User: The target is the tRNA threonylcarbamoyladenosine biosynthesis protein TsaE from Betaproteobacteria.

Target sequence: MIELVHPADDSGCAFGAHLQSDEDTLAAGAALAPALRAGLVIYLIGDLGAGKTTLVRGVLRALGYGEKVKSPTYTLIEPYIVSRLHLYHFDFYRFTAPEEFLDAGLDEYYSGEGVCMVEWPDKAAPYLAAADVEVNLTVEGAGRLLELTARTEAGRLCANDMKANLERHLNRPCPPG

Starting minibinder: SEFLEMLDDLSEEEEDRFYFESYDAFDKFLEEQAKKGDLSPEERDKLFEEFMEYQAKEFIKNN

Structure prediction before any mutation:
């Protein structure tokens, strides 16, 4: 069961959530999906096994993608056309130098017409477009702590919508922050 | 590549476990290699590809 965490600061759109299982991580992705807009760049930050790919699967399933969601860890990118969105799922784990971003022509995917969800974004700095939203996933025992930070106005709107979606999904009182 | 098609039959959970175990093992291998001398980027890429191919074959046999 997802448990929302009150933000520690007033950075606007930042919020946290305790995720008790992979099912909760999928549900967090499902709450993010309707908040997506073309042009968003979303960084997924966390160690191996933190649930970054599981979050993306939750997004894609909620958008109506019915096939197995493959990990892009080896292929670098998995493109999706779901409903009215182009969604590009990147994983830069295996980069040895950030110039590989340019060599592979990946900058074209950040033209503002799609959504980019990026694992291991530091591997492609400084060539990777700046994030609108950063999602941090930290291992906590069998669960995870999700922390979402907005970096731009578009990111703030996305984070607010996601938080509202989670609050509607949860039938528990949550004091206004 | 041929091994990527072998991964298509895995569940999402199995594929995630494959990448977790394989990358964790390869990172540890690279840490030991740094103690013995530098690998060129080309040598690292070749070792990585060979490592991942081997790991995929072993993972499929055991799962």
């Amino acid at each position: 069961m997802i448990e929302l965490v009150h933000p520690a600061d007033d950075s606007g759109c930042a919020f946290g959530a305790h995720l008790q299982s992979d099912e909760d991580t999928l549900a967090a992705g499902a709450a993010l999906a309707p908040a997506l807009r073309a042009g968003l760049v979303i960084y997924l930050i966390g160690d191996l096994g933190a649930g970054k790919t599981t979050l993306v699967r939750g997004v894609l399933r909620a958008l109506g993608y019915g096939e197995k969601v493959k990990s892009p860890t080896y292929t670098l990118i998995e493109p999706y056309i779901v409903s009215r969105l182009h969604l590009y799922h990147f994983d830069f784990y295996r980069f040895t130098a950030p110039e590989e971003f340019l060599d592979a022509g990946l900058d074209e995917y950040y033209s503002g017409e799609g959504v980019c969800m990026v694992e291991w974004p530091d591997k492609a700095a400084p060539y990777l477009a700046a994030a609108d939203v950063e999602v941090n996933l930290t291992v906590e025992g069998a669960g995870r702590l999700l922390e979402l930070t907005a970096r731009t106005e578009a990111g703030r709107l996305c984070a607010n919508d996601m938080k509202a979606n989670l609050e509607r999904h949860l039938n528990r009182p949550c004091p206004p922050g | 590549s041929e091994f990527l098609e072998m991964l298509d039959d895995l569940s999402e959970e199995e594929e995630d476990r494959f990448y977790f175990e394989s990358y964790d093992a390869f990172d540890k291998f690279l840490e030991e290699q740094a103690k013995k001398g530098d690998l060129s980027p080309e040598e690292r890429d070749k070792l990585f590809e060979e490592f991942m191919e081997y790991q995929a074959k072993e993972f499929i046999k055991n799962n």

All structures and binding changes here are computed predictions for each variant, not measurements.

Can L4R/E12D/F48Y in the binder be regarded as beneficial for engaging the target?

Expert: No, it is predicted to be highly detrimental. In the starting binder, L4 rests against target Y74, F48 against target Y74 and R94, and E12 forms salt bridges with target R57 and R61. The variant has no reliable bound structure, and this design alone cannot show which mutation is responsible.

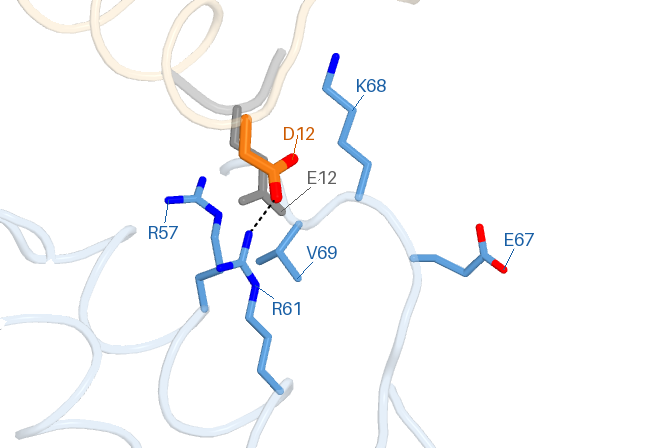
E12D near target R57, R61 and V69, with the old side chain gray, the new one orange and target residues blue. Here and below, any dashes link polar atoms that lie close in one sampled model; the text counts only contacts that most of the models share.

User: Does L4R/L7T/D45N cost us anything in binding?

Expert: No, predicted binding holds about level. In the binder's first helix, R4 keeps the contact with target Y74 and adds a salt bridge to target E78, but lies near the like-charged target K70. T7 adds a hydrogen bond to K70, while N45, like D45, only grazes target T96. Elsewhere, binder Y23 loses its hydrogen bond to target T73. Gains and losses may cancel, and the starting design stays.

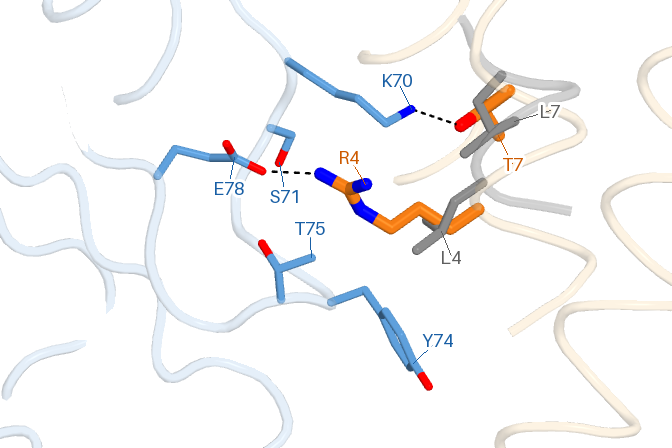
L4R and L7T beside target K70, Y74, T75 and E78.

User: With E13K/P41K/E49A, does the binder become less sticky?

Expert: No, it is predicted to be about equally sticky. K41, in the third helix, reaches target E100, where proline had no steady contact. K13 only brushes target D22, and position 49 hardly meets target Y74 before or after. These positions appear peripheral, and none of the mutations is kept.

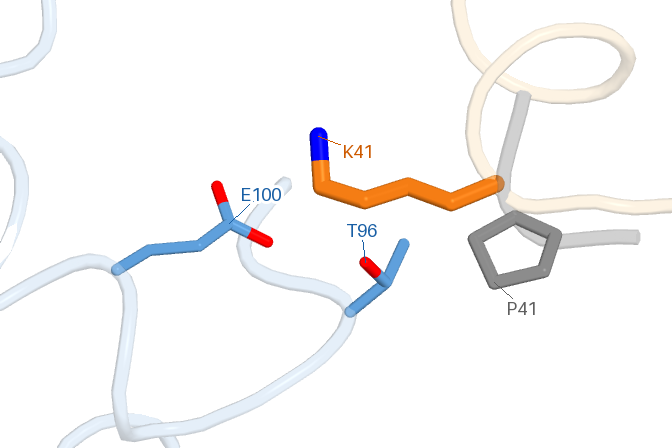
P41K with target T96 and E100.

User: Is E12D alone bad news for binding?

Expert: Yes, the prediction is very bad news. From the second helix, E12 pairs with target R57 and R61, lies against target K68 and hydrogen-bonds to the backbone of target V69. With aspartate, the binder cannot be placed reliably. The charge is unchanged but the side chain is one carbon shorter, which suggests that this basic patch needs glutamate's reach.

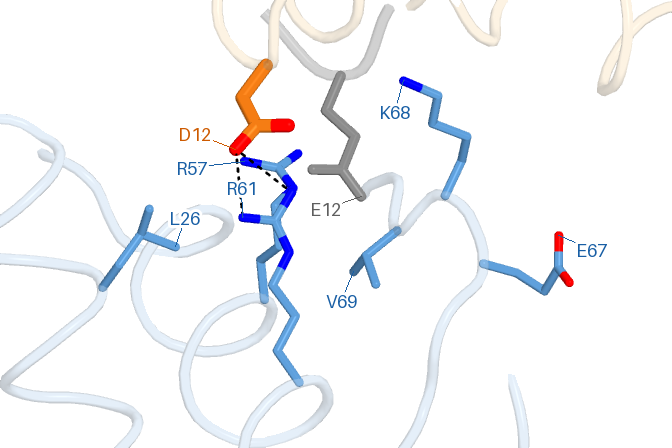
E12D with target R57, R61, K68 and V69.

User: What would you expect L4R alone to do to binding strength?

Expert: Probably weaken it. L4 offers a nonpolar surface to the ring of target Y74, and with arginine no dependable complex emerges. Yet L4R is tolerated alongside L7T/D45N, so its effect seems to depend on the accompanying mutations. L4 stays.

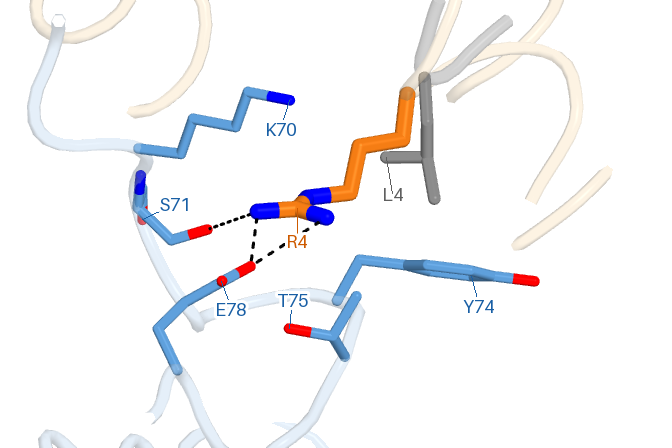
L4R near target K70, Y74 and E78.

User: Claim: the P41K variant binds better than the best design so far. Agree or disagree?

Expert: Disagree; it is predicted to be about equal. Lysine again touches target E100, which proline does not reach, but the added contact brings no evident benefit and is not kept.

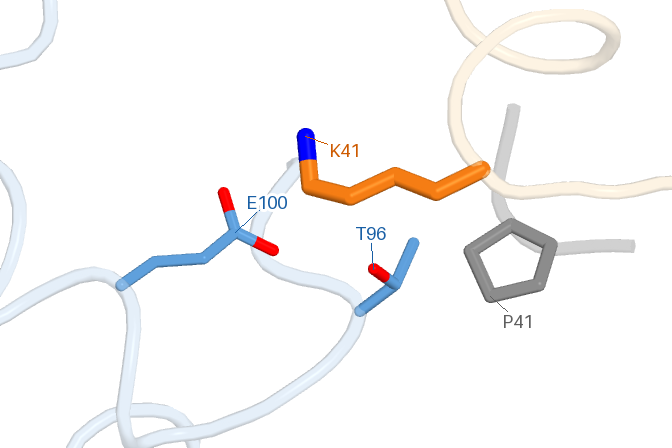
P41K beside target T96 and E100.

User: Can E12A/D27E/F48N be regarded as beneficial?

Expert: No, it is predicted to be severely detrimental, and the bound arrangement is uncertain. Alanine cannot make E12's salt bridges, E27 lengthens a side chain that hydrogen-bonds to target Y93, and N48 removes the ring lying against target Y74 and R94. Given the E12D result, losing E12 could be enough, though the others may contribute.

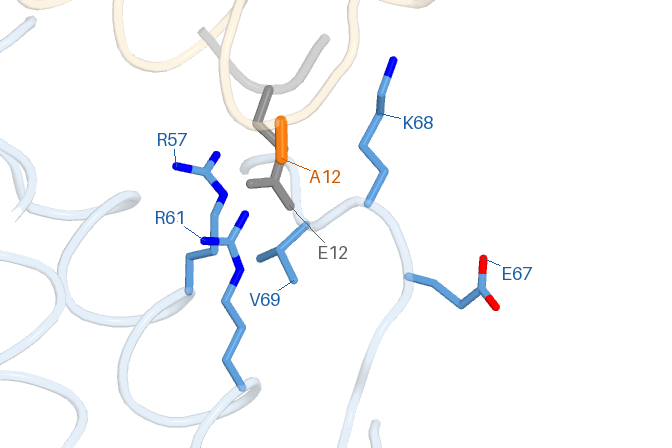
E12A with target R57, R61 and K68.

User: Does E12Y/Y19N/D27I cost us any binding?

Expert: Yes, much of the predicted binding is lost, with no trustworthy placement of the binder. Y12 offers no negative charge to target R57 and R61. N19 removes the ring that sits on target S71 and T73, and isoleucine's side chain cannot make D27's hydrogen bond to target Y93. Any of these could matter.

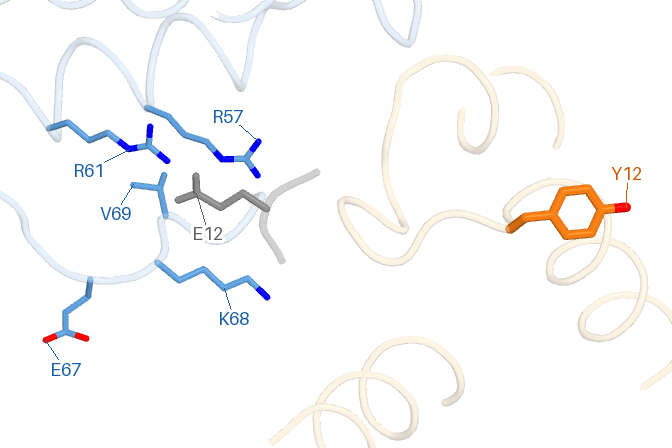
E12Y near target R57, R61 and V69, with the variant laid onto the earlier design's pose.

User: With L10E/Y23M/D27T, does the binder become less sticky?

Expert: Yes, far less sticky in the prediction, even with E12 intact. L10, in the loop after the first helix, bonds through its backbone to target K68. Y23 nestles against target L48, T73 and Y93, and D27 bonds to Y93. Disturbing this second patch may explain the loss, but the variant's structure is too uncertain to tell.

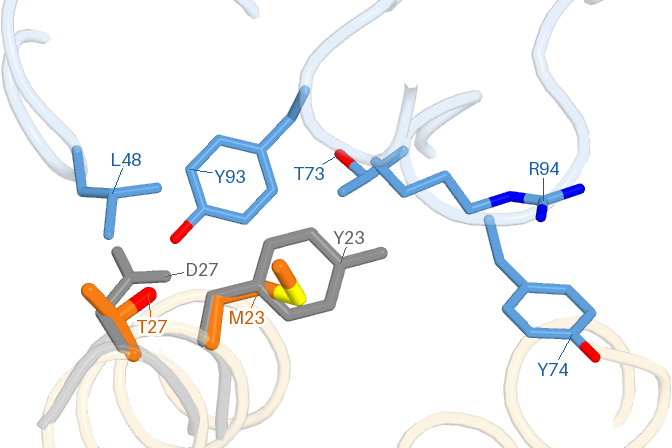
Y23M and D27T near target L48, T73 and Y93, with the variant laid onto the earlier design's pose.

User: Is K28E/R44E/D45N bad news for binding?

Expert: Yes, binding is predicted to weaken, so the starting design remains the best so far. K28 has no steady target contact, R44 leans on target T96, and D45 scarcely reaches it. The variant has no reliable pose, and these modest contacts explain little. Two charge reversals on an already acidic binder might unsettle its own helices.

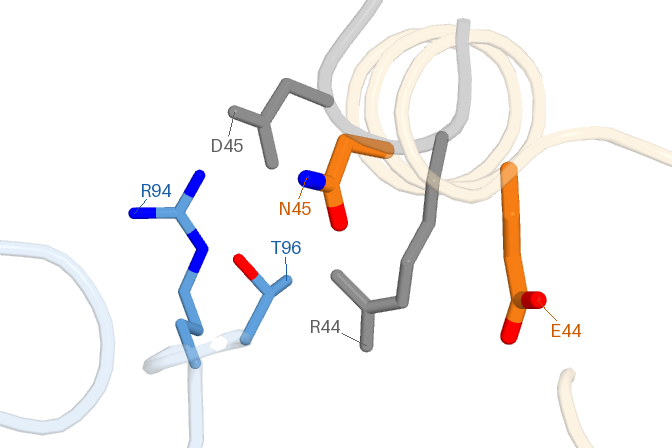
R44E and D45N with target R94 and T96.

User: What would you expect E15Y/Y23Q/D45N to do to binding strength?

Expert: Probably strengthen it, making this the best design so far. Y15 trades glutamate's salt bridge with target K68 for packing against target K70, and keeps a hydrogen bond to the backbone of target S71. An aromatic ring may suit the long hydrocarbon stem of that lysine. The smaller Q23 still meets target L48 and Y93 but lets go of T73. N45 hydrogen-bonds to target R94, whereas D45 only grazed T96.

Elsewhere, binder F26 gains contact with target Y93, and binder D8 loses its salt bridge to target K70. No single mutation can take the credit, and all three carry forward.

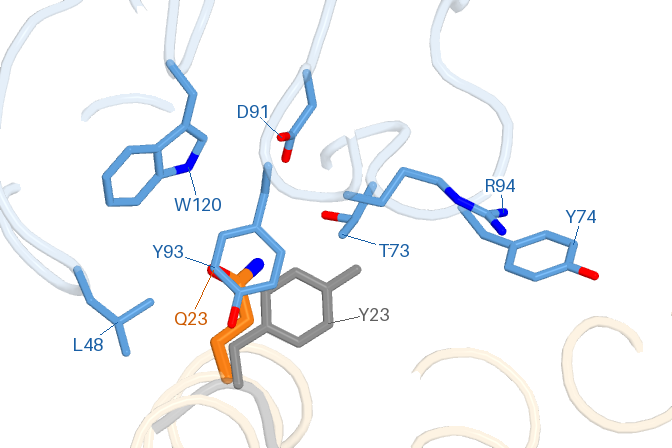
Y23Q among target L48, T73, Y93 and W120.

User: Claim: adding F20L gives a better binder than the best design so far. Agree or disagree?

Expert: Agree, it is predicted to bind better, and F20L is kept. In the second helix, F20 lies against target L48 and G49, while leucine touches only L48. Binder D9 also loses a backbone hydrogen bond to target K68, so the contacts do not explain the gain. A smaller nonpolar side chain may simply fit this target loop more comfortably.

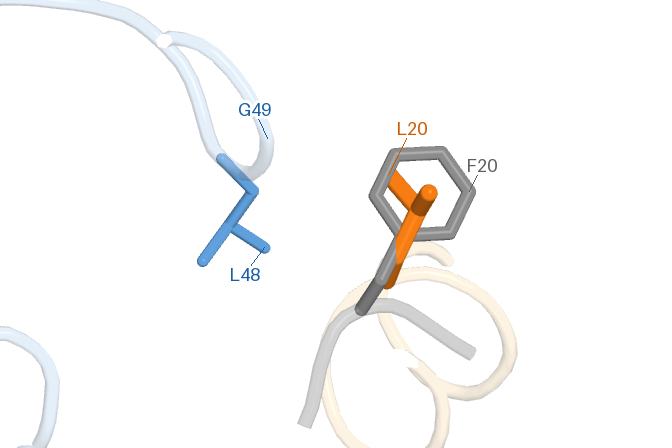
F20L beside target L48 and G49.

User: Can L4K/D8S/R44K be regarded as beneficial?

Expert: No, it is predicted to be strongly detrimental and is dropped. K4 still meets target Y74. Of D8's backbone hydrogen bonds to target K68 and K70, S8 retains only the one to K70. K44 touches target T96 without the hydrogen bond that R44 makes in the best design so far. Binder L30 also leaves target Y93 and R94, although binder Q23 and D27 gain contact with Y93. These mixed shifts do not clearly account for so large a loss.

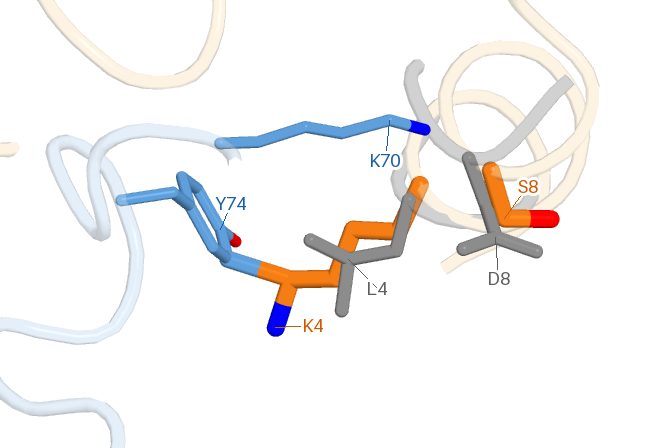
D8S and L4K with target K70 and Y74.

User: Does L7T/E13K/Y19E cost us anything in binding?

Expert: No, it gains predicted binding and becomes the best design so far. T7 keeps leucine's backbone hydrogen bond to target K70, and position 13 has no steady target contact either way. Where Y19 rested on target T73, E19 hydrogen-bonds to it, despite lying near the like-charged target D91. Binder Q23 now bonds to T73 too, while binder Y15 loses its bond to target S71. Polar partners may suit the hydroxyl of T73, but Y19E is not isolated, and all three mutations carry forward.

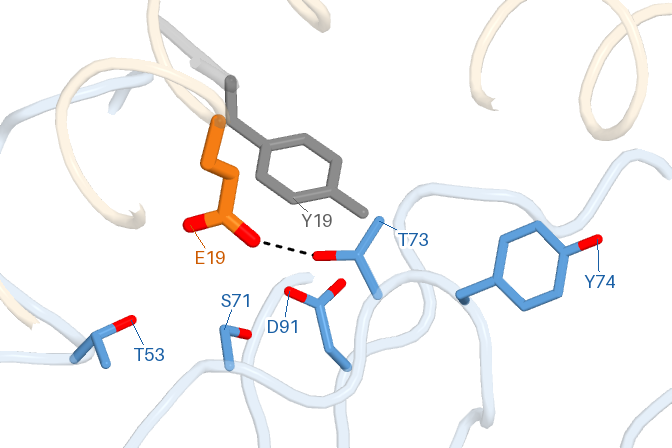
Y19E near target S71, T73 and D91.

User: With F48Y, does the binder become less sticky?

Expert: Yes, it is predicted to be much less sticky, so F48 stays. From the third helix, phenylalanine sits against target Y74, Y93 and R94. Tyrosine keeps the last two but loses Y74, and in the first helix L4 and T7 lose their contacts with target T75 and K70, respectively. The only addition is a hydroxyl, which suggests that the site has no room or no suitable partner for it.

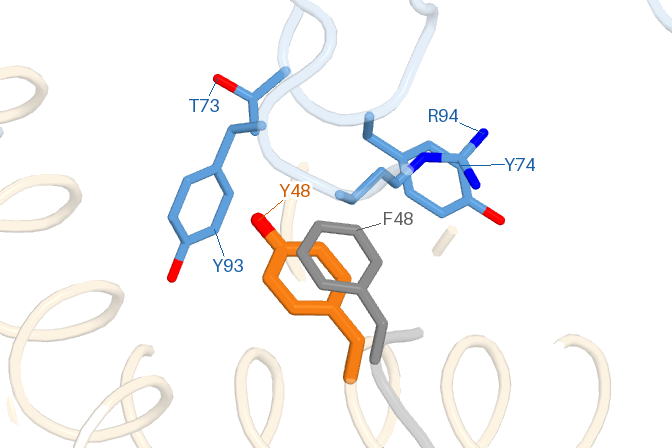
F48Y among target Y74, Y93 and R94.

User: Is L4R/R44E/F48Y bad news for binding?

Expert: Yes, predicted binding falls sharply, and the design is set aside. R4 swaps leucine's contact with target T75 for a salt bridge to target E78, and E44 still touches target T96. Y48 again loses target Y74, while binder F26 leaves target Y93 and binder E49 loses its salt bridge to target R94. F48Y is damaging enough alone to be a likely cause, and the new salt bridge does not rescue it.

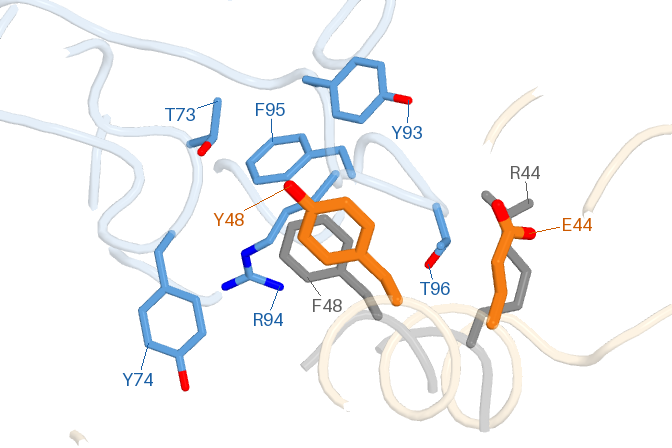
F48Y and R44E with target Y74, Y93, R94 and T96.

User: Which design is best overall?

Expert: The one carrying L7T/E13K/E15Y/Y19E/F20L/Y23Q/D45N. It is predicted to bind far better than the start, with a confidently modelled interface.

Final sequence: SEFLEMTDDLSEKEYDRFELESQDAFDKFLEEQAKKGDLSPEERNKLFEEFMEYQAKEFIKNN

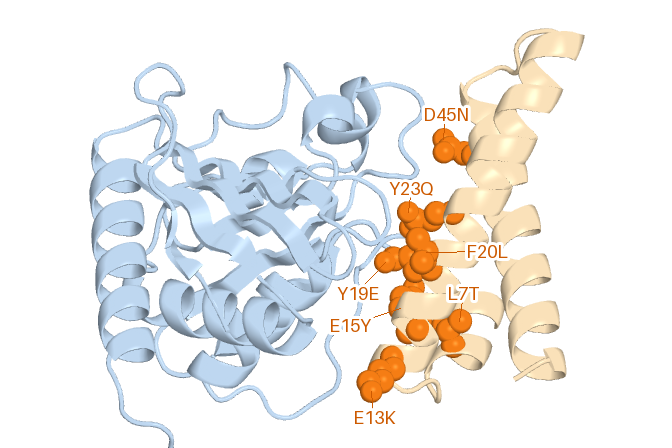
The final complex, with the target pale blue, the binder pale orange and side chains that differ from the start as orange spheres.

User: What does this target want from a binder?

Expert: The predictions most clearly favor glutamate at binder position 12, reaching target R57 and R61, and phenylalanine at 48, against target Y74, Y93 and R94. Even the conservative mutations E12D and F48Y cause large predicted losses. At position 20, facing target L48, they favor leucine over phenylalanine.

With less certainty, because the mutations come in groups, they favor tyrosine at 15 against target K70 and hydrogen-bonding side chains at 19 and 23 around target T73. In supporting roles, binder D16 and E49 pair with target R57 and R94, respectively, binder F26 and D27 meet target Y93, and the binder backbone at 7, 8 and 10 holds target K68 and K70.

The predictions argue against shortening or neutralizing E12, making position 48 more polar, or introducing L4R on its own. An extra contact at the edge, as with P41K, brings no predicted gain.